# Fitting a minibinder to a mitochondrial carrier protein

How do you grip a surface where greasy helices, aromatic rings and charged side chains lie side by side? A binder must cover the nonpolar patches without crowding them or leaving polar groups buried and unpaired. That is the problem posed by this mitochondrial carrier protein from Dikarya.

Target sequence: MATADEYEGLPETAGLGTHMAAGALAGISEHVVMYPLDSVKTRMQVLSAPADAAQALRRALTANSARALWRGVWSVILGAGPAHAVHFGTLEAVAALATDAGLDGVPATALAGAAATTAADALMNPFDVVKQRLQIGAHGPGSSGARDVARTFKRVYAAEGLSAFYVSYPTTLAISIPYNAIQFSVYEQAKRWLNPTNEYSPLSHIVSGGVAGAAAAALTTPLDVAKTVLQTRGESQDAQVRAVRGMADAIRLIWRRDGARGFTRGLAPRVLTGIPSTAICWMSYEFFSAWRAT

Starting binder, 90 residues in four helices: DEEEKRKEIKERIKILAAMFFPFESMQKRFLKLYRRLYKKYEPGSVKFLAFQHLNLAAEYTGVSPDLAFYLADLMSEYFLEEIEEEKKKQ

Modelled complex:
């Protein structure tokens, strides 16, 4: 088995601090800029809420401070860490088992990816439910923070049981696979058109990534609306919404109440999130590349 | 010329990996895993697998999926060229 000695020369001792700083800066920038858009998206996708992003934002600010747009961010932070660890471990384990079993080619990589995604999503799903319930202002204006996350977990469990955290899980899986596939496929095609010679072109990557993200978001928005209805159903004052039991029920209710337009709720924030996030991350990358060259 | 381009790609991979994984041991483990996967499995499927992996890492670090595309693209170019060089030596 190949050792790590081929990669022992890759890292430089002076580079560790720079590498960690680059990752931290990019992550903080995206969370600060993008989370309010996710909060507006969620508010638009709740069936008794305004369909207009500007009106949803206005209601949030007049009922609460601008801080209300950041409610639930700690649920994402607390869930993403363990989900990442599970994904990495599951991927390594399944890849090793596939090698031991002699499984080759696309079936092996598909199995490893599917297993890793499924395991990570299973861990992340309760945190995503709590995030969205906090985003719609459930449980009053209280303080934001990890304590709100824990309180919301306890309250949802006491009122609705464990099933409340997983009613949307099939929908979550139904979204993530097409989202990644559309995003990856559109990116590859757009890059082929914009950079057929495969030369260094950061602009071609930025444009390809932007188009890919917009396409993936647009095509998966109908399912995202259904997912949000399922994830927040217990907080609805409408008995019909509270009675929704699965994705099919959510889709039927959305169609009955809002027609085809109900499936485009939150589309603008979902599409627009990618542009500033991409710009910030590419600027961070270019800054640290220039820094390392000096 | 080809040597300089390959060296440039290697340095970009190092910088980008550090943006997705905070610890050097994780960066090495990630690159070692995918180098092994590219040797054994179909390149397109491995690239998609790397993209999925980096997207989840991005949720933890907050890095844009666009950089996940870029890193996956650079890794594919670098590892496939390495495999071709090894084939020529045989």
């Amino acid at each position: 088995m190949a050792t790590a000695d081929e990669y022992e020369g890759l890292p430089e001792t002076a580079g560790l601090g720079t590498h960690m700083a680059a990752g931290a800066l990019a992550g903080i920038s995206e969370h600060v800029v993008m989370y309010p858009l996710d909060s507006v998206k969620t508010r638009m996708q709740v069936l008794s809420a305004p369909a207009d992003a500007a009106q949803a934002l206005r209601r949030a600010l007049t009922a609460n401070s601008a801080r209300a747009l950041w409610r639930g961010v700690w649920s994402v932070i607390l869930g993403a860490g363990p989900a990442h660890a599970v994904h990495f471990g599951t991927l390594e384990a399944v890849a090793a088992l596939a090698t031991d079993a002699g499984l080759d080619g696309v079936p092996a990589t598909a199995l490893a990816g599917a297993a890793a995604t499924t395991a990570a999503d299973a861990l992340m799903n309760p945190f995503d439910v709590v995030k969205q319930r906090l985003q719609i202002g459930a449980h009053g204006p209280g303080s934001s923070g990890a304590r709100d996350v824990a309180r919301t977990f306890k309250r949802v469990y006491a009122a609705e049981g464990l099933s409340a955290f997983y009613v949307s899980y099939p929908t979550t899986l139904a979204i993530s696979i097409p989202y990644n596939a559309i995003q990856f496929s559109v990116y590859e095609q757009a890059k082929r058109w914009l950079n057929p010679t495969n030369e260094y072109s950061p602009l071609s990557h930025i444009v390809s990534g932007g188009v890919a993200g917009a396409a993936a978001a647009a095509l998966t928005t109908p399912l995202d609306v259904a997912k949000t209805v399922l994830q927040t159903r217990g907080e609805s004052q409408d008995a019909q919404v509270r009675a929704v039991r699965g994705m099919a029920d959510a889709i039927r209710l959305i169609w009955r109440r809002d027609g085809a337009r109900g499936f485009t709720r939150g589309l603008a924030p979902r599409v627009l999130t990618g542009i500033p996030s991409t710009a910030i991350c590419w600027m961070s990358y270019e800054f640290f590349s220039a820094w390392r060259a000096t | 010329d080809e040597e300089e381009k390959r060296k440039e790609i290697k340095e970009r991979i190092k910088i980008l990996a550090a943006m997705f994984f905070p610890f050097e041991s994780m960066q090495k483990r990630f690159l070692k895993l995918y180098r092994r996967l590219y040797k054994k499995y179909e390149p397109g499927s491995v690239k998609f697998l790397a993209f999925q992996h980096l997207n989840l890492a991005a949720e933890y670090t907050g890095v844009s999926p666009d950089l996940a595309f870029y890193l996956a693209d650079l890794m594919s170019e670098y590892f496939l060229e390495e495999i071709e060089e090894e084939k020529k030596k045989q």

Both the structures and the changes in binding come from computer prediction, with nothing measured at the bench. Each design applies script-chosen substitutions to the current lead, the best binder so far. Substituted residues are always the binder's.

## Design 1: L56F/Y60A

On binder helix 3, L56 rests against target H87, and Y60 against target A80. Predicted affinity increases, making this the current lead.

F56 reaches target A83, H84, H87 and A120, while A60 touches A80 and H84. Enlarging one side chain and shrinking another a turn away may improve the fit, though their contributions cannot be separated.

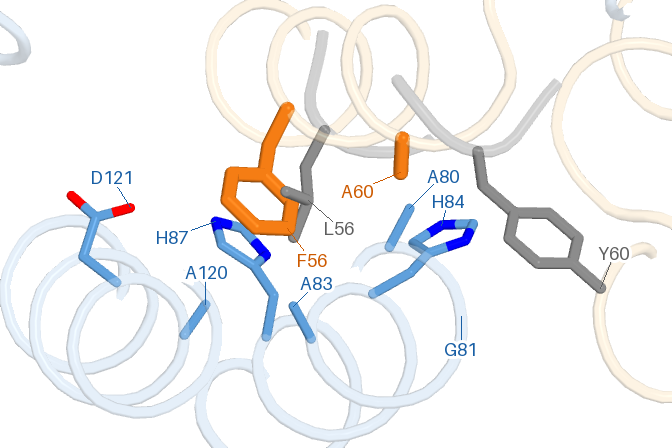
L56F/Y60A near target A80, H84, H87 and A120, with old side chains gray, new ones orange and target residues blue. Dashes in these pictures mark polar contacts in a single prediction; the text goes by what most predictions agree on, which may be fewer bonds.

## Design 2: L16R/Y78D

L16 on helix 1 lies against target Y285, and Y78 on helix 4 grazes target G9. The pair decreases predicted affinity.

The binder shifts, R16 hardly reaches Y285, and D78 has no steady partner. Charged groups probably replace these largely nonpolar side chains poorly.

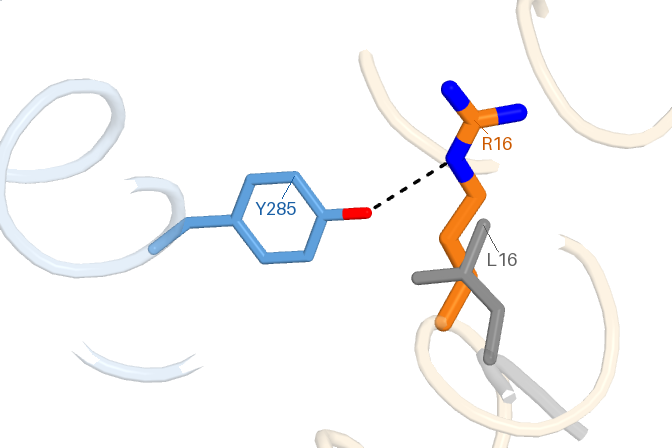
L16R beside target Y285.

## Design 3: Y34L/E82Q

Y34 on helix 2 brushes target L91, and E82 on helix 4 brushes target G9. Predicted affinity is essentially unchanged, so neither substitution is kept.

L34 loses contact, while Q82 hydrogen-bonds to the G9 backbone. That bond to a target loop brings no evident net benefit.

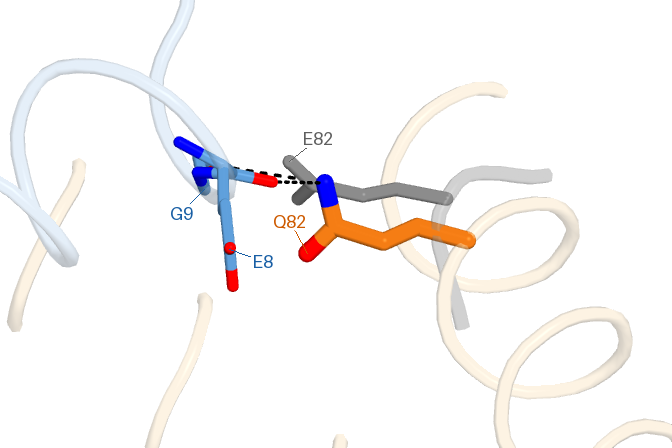
E82Q beside target E8 and G9.

## Design 4: K28R/F51I

K28 on helix 2 just reaches target T13, while F51 on helix 3 covers target N180, Q183 and F184. Here predicted affinity decreases.

R28 has no steady contact, and I51 retains only F184. The smaller, branched isoleucine likely cannot span the ring's patch, although K28R may also contribute.

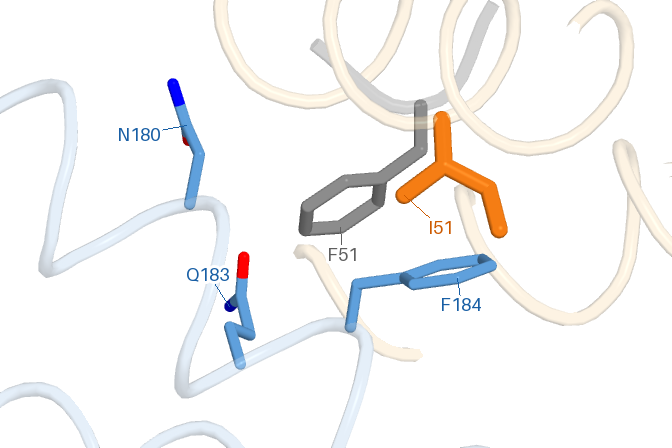
F51I with target N180, Q183 and F184.

## Design 5: R35K/L49Y

R35 on helix 2 hydrogen-bonds to the backbone of target E8. L49 on helix 3 sits between target L91 and T109. Predicted affinity decreases sharply.

K35 only skims target Y7. Y49 trades L91 for target A110, and binder S45 loses its hydrogen bond to T109. Tyrosine may be too bulky here, disturbing its neighbors.

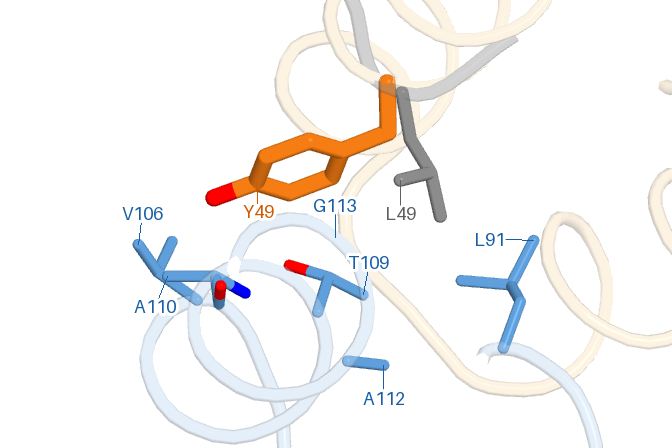
L49Y among target L91, T109 and A110.

## Design 6: L31V/K47E

L31 on helix 2 touches target P11. K47 on helix 3 lies along target F184 and forms a salt bridge with target E188. The result is a decrease in predicted affinity.

V31 meets target Y7 instead. E47 leaves F184 and brings a negative charge near E188, so repulsion and lost packing are plausible causes.

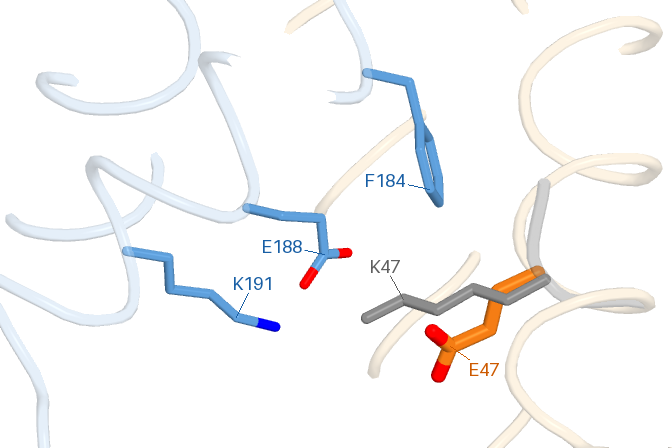
K47E near target F184, E188 and K191.

## Design 7: L16W/E59T

Binder L16 contacts target Y285, while E59 on helix 3 grazes target H31. Predicted affinity holds about level, and the current lead stays.

W16 keeps Y285 and adds target W282, while T59 brushes target A80. Position 16 seems to accept a larger hydrophobic group.

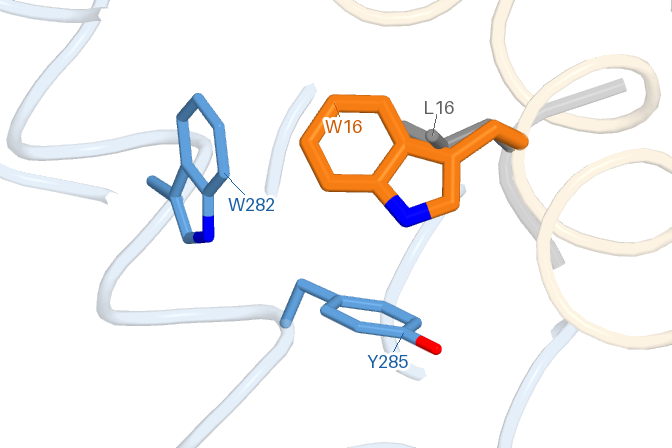
L16W with target W282 and Y285.

## Design 8: Y34L/F69L

Y34 lightly touches target L91, and F69 on helix 4 meets target Q183, Y187 and G209. Predicted affinity increases, and both substitutions join the current lead.

L34 has no steady contact. L69 keeps Q183 and Y187 but exchanges G209 for target F184. Y34L also appeared in the neutral design 3, hinting that leucine fits better at 69, but neither substitution is tested alone.

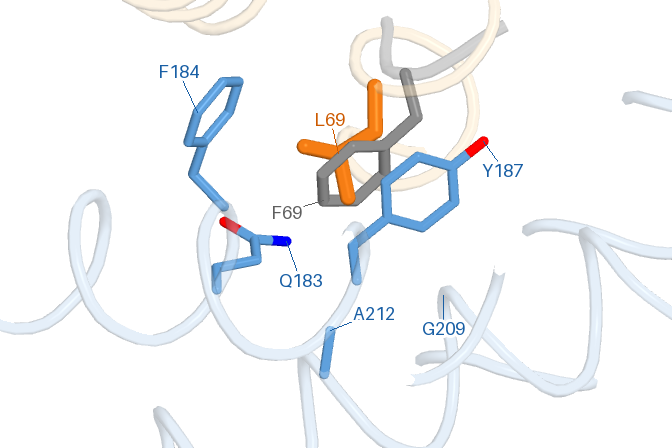
F69L among target Q183, F184, Y187 and G209.

## Design 9: K14Y/H53S

K14 on helix 1 lies along target E12, T13 and A14, near positively charged R292. H53 on helix 3 hydrogen-bonds to target H84 and H87. With predicted affinity about the same, the pair is dropped.

Y14 touches R292 and bonds to the A14 backbone, while S53 scarcely reaches the histidines. A gain at one site may offset a loss at the other.

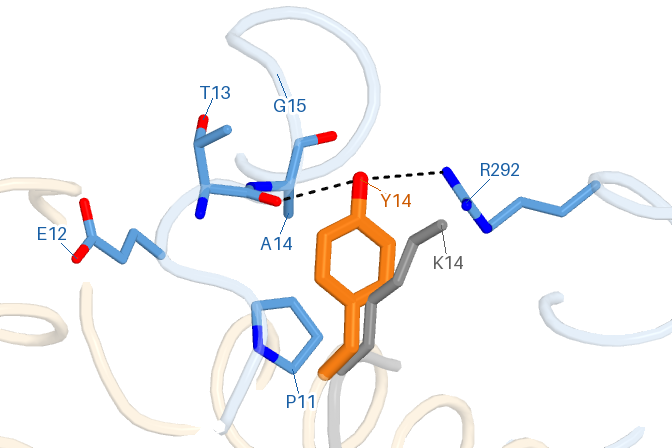
K14Y beside target P11, T13, A14 and R292.

## Design 10: A18L/E59Q

A18 on helix 1 contacts target H19, and E59 now rests on target A80. Predicted affinity shows no real change, leaving the current lead in place.

L18 still meets H19, and Q59 bonds to target H31 through its own backbone. Neither interaction appears to need the new side chain.

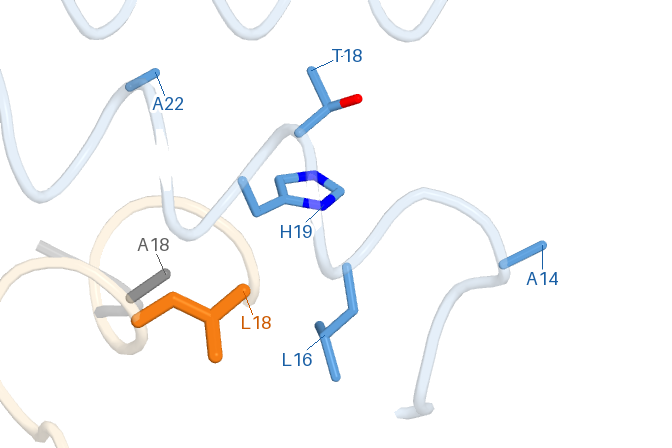
A18L near target T18, H19 and A22.

## Design 11: L16I/R35V

Binder L16 leans on target Y285, while R35 bonds to the backbone of target E6 and E8. Predicted affinity stays roughly constant, and neither substitution carries forward.

I16 preserves the Y285 contact, and V35 settles against target Y7. The arginine's hydrogen bonds therefore look dispensable.

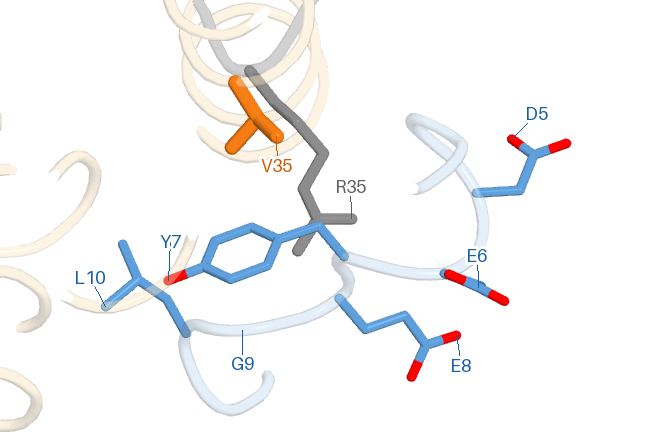
R35V alongside target E6, Y7 and E8.

## Design 12: H53L/G62W

H53 bonds to target H84 and H87 and touches F88 and L91. G62, in a binder loop, shares a backbone hydrogen bond with target E30. A large decrease in predicted affinity follows.

L53 loses steady contact, while W62 gives up E30 and presses against target G27, H31, V76 and I77. Design 9 tolerated losing H53, so suspicion falls on replacing a flexible glycine with a bulky ring, though leucine could also be harmful.

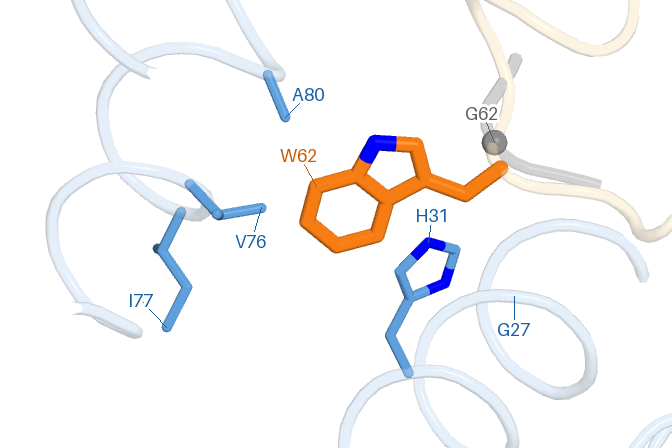
G62W near target G27, H31, V76 and I77, with the old binder overlaid on the new pose.

## Design 13: Y70V/F79L

On helix 4, Y70 contacts target H205 and W282, and F79 contacts target L10. Predicted affinity decreases steeply.

V70 keeps both partners, but L79 loses its contact, and binder helix 1 loses contacts with target P11, E12 and T13. The smaller side chains probably bury less surface than the rings did.

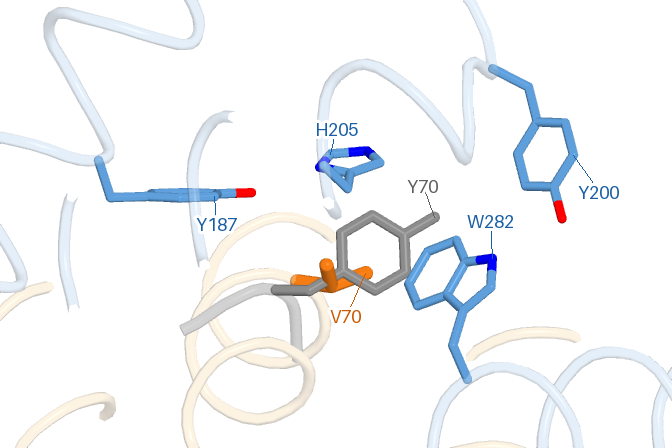
Y70V with target H205 and W282.

## Design 14: F21H/K47V

Loop residue F21 touches target H84, and its backbone bonds to target H19. K47 contacts target F184 and pairs with E188. Predicted affinity barely moves, so the current lead stands.

H21 keeps only the backbone bond, and V47 only F184. The salt bridge seems optional, suggesting that design 6 suffered from something beyond its loss.

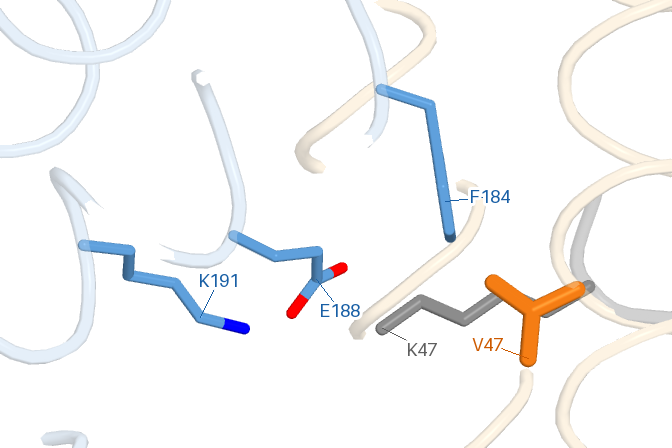
K47V near target F184, E188 and K191.

## Design 15: R29M/L67F

R29 on helix 2 lies on target F88 and forms a salt bridge with E92. L67 on helix 4 meets target C281 and W282. Together, the substitutions greatly decrease predicted affinity.

M29 keeps F88 but loses the bridge. F67 adds target Y285, while several contacts from binder helix 1 disappear. Lost charge pairing, crowding or both could be responsible.

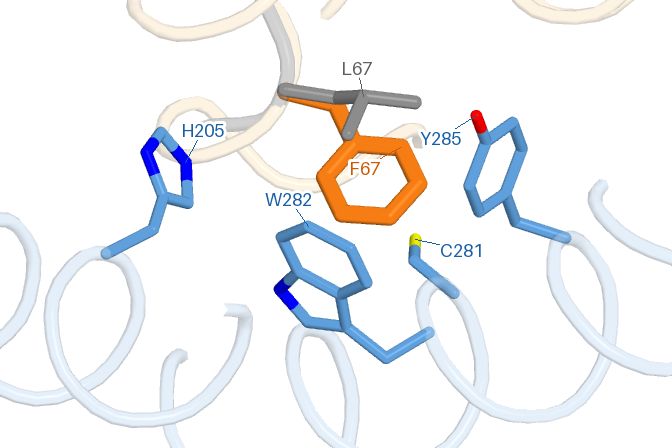
L67F among target C281, W282 and Y285.

## Design 16: R12T/I15A

On helix 1, R12 touches target Y200 and Y285, while I15 touches target Y285, F288 and S289. Predicted affinity decreases.

T12 has no steady partner. A15 keeps Y285 and meets target H19, but loses F288 and S289. Shorter side chains likely leave this aromatic patch less well covered.

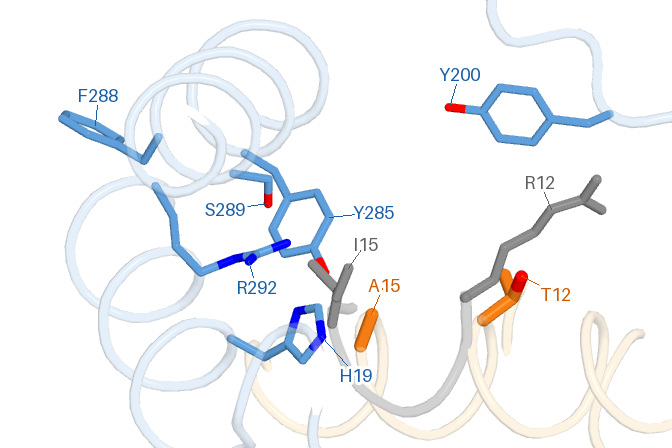
R12T/I15A near target H19, Y200, Y285 and F288.

## Design 17: G44L/D66S

G44 on helix 3 grazes target F184. D66 on helix 4 bonds to target Q183 and sits against G209 and T278. Predicted affinity increases, and both substitutions are kept.

L44 rests on F184, while S66 hydrogen-bonds to T278 and the G209 backbone. Added nonpolar contact may help, as may placing a neutral hydroxyl where a charge could be costly to bury.

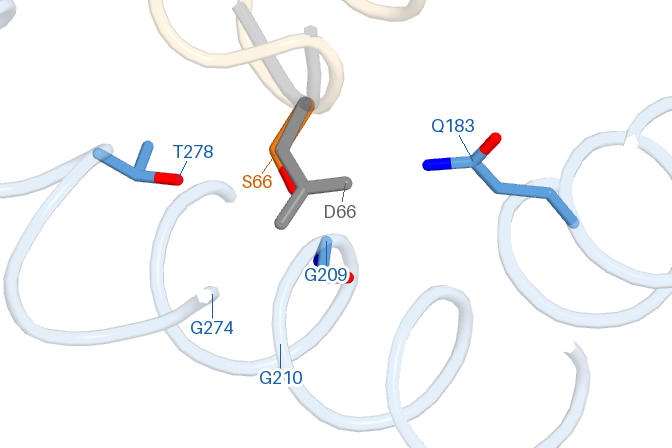
D66S among target Q183, G209 and T278.

## What this target wants

Design 17 is the overall best. It carries Y34L/G44L/L56F/Y60A/D66S/F69L, with a confidently modelled interface and a large increase in predicted affinity over the start.

Final sequence: DEEEKRKEIKERIKILAAMFFPFESMQKRFLKLLRRLYKKYEPLSVKFLAFQHLNFAAEATGVSPSLALYLADLMSEYFLEEIEEEKKKQ

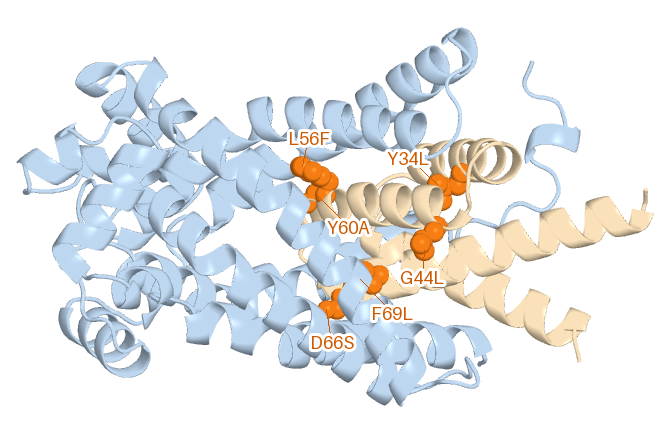
The final complex, with the target pale blue, the binder pale orange and side chains that differ from the start as orange spheres.

Because substitutions came in pairs, preferences at single positions are inferences. The predictions favor hydrophobic side chains sized to their sites: binder F56 with a small A60 near target H84 and H87, and binder L44, F51 and L69 around target F184. They also favor keeping binder R12, I15 and a hydrophobic residue at 16 near target Y200 and Y285, along with aromatic rings at binder 70 and 79.

Among polar contacts, the favored binder places a small, neutral S66 by target T278 and keeps R29 opposite target E92. Binder positions 14, 18, 35 and 59 appear more forgiving.

The predictions argue against bulky rings in place of binder L49, G62 or L67, a charge at 16, an acid at 47, and trimming the side chains that cover the target's aromatic patches.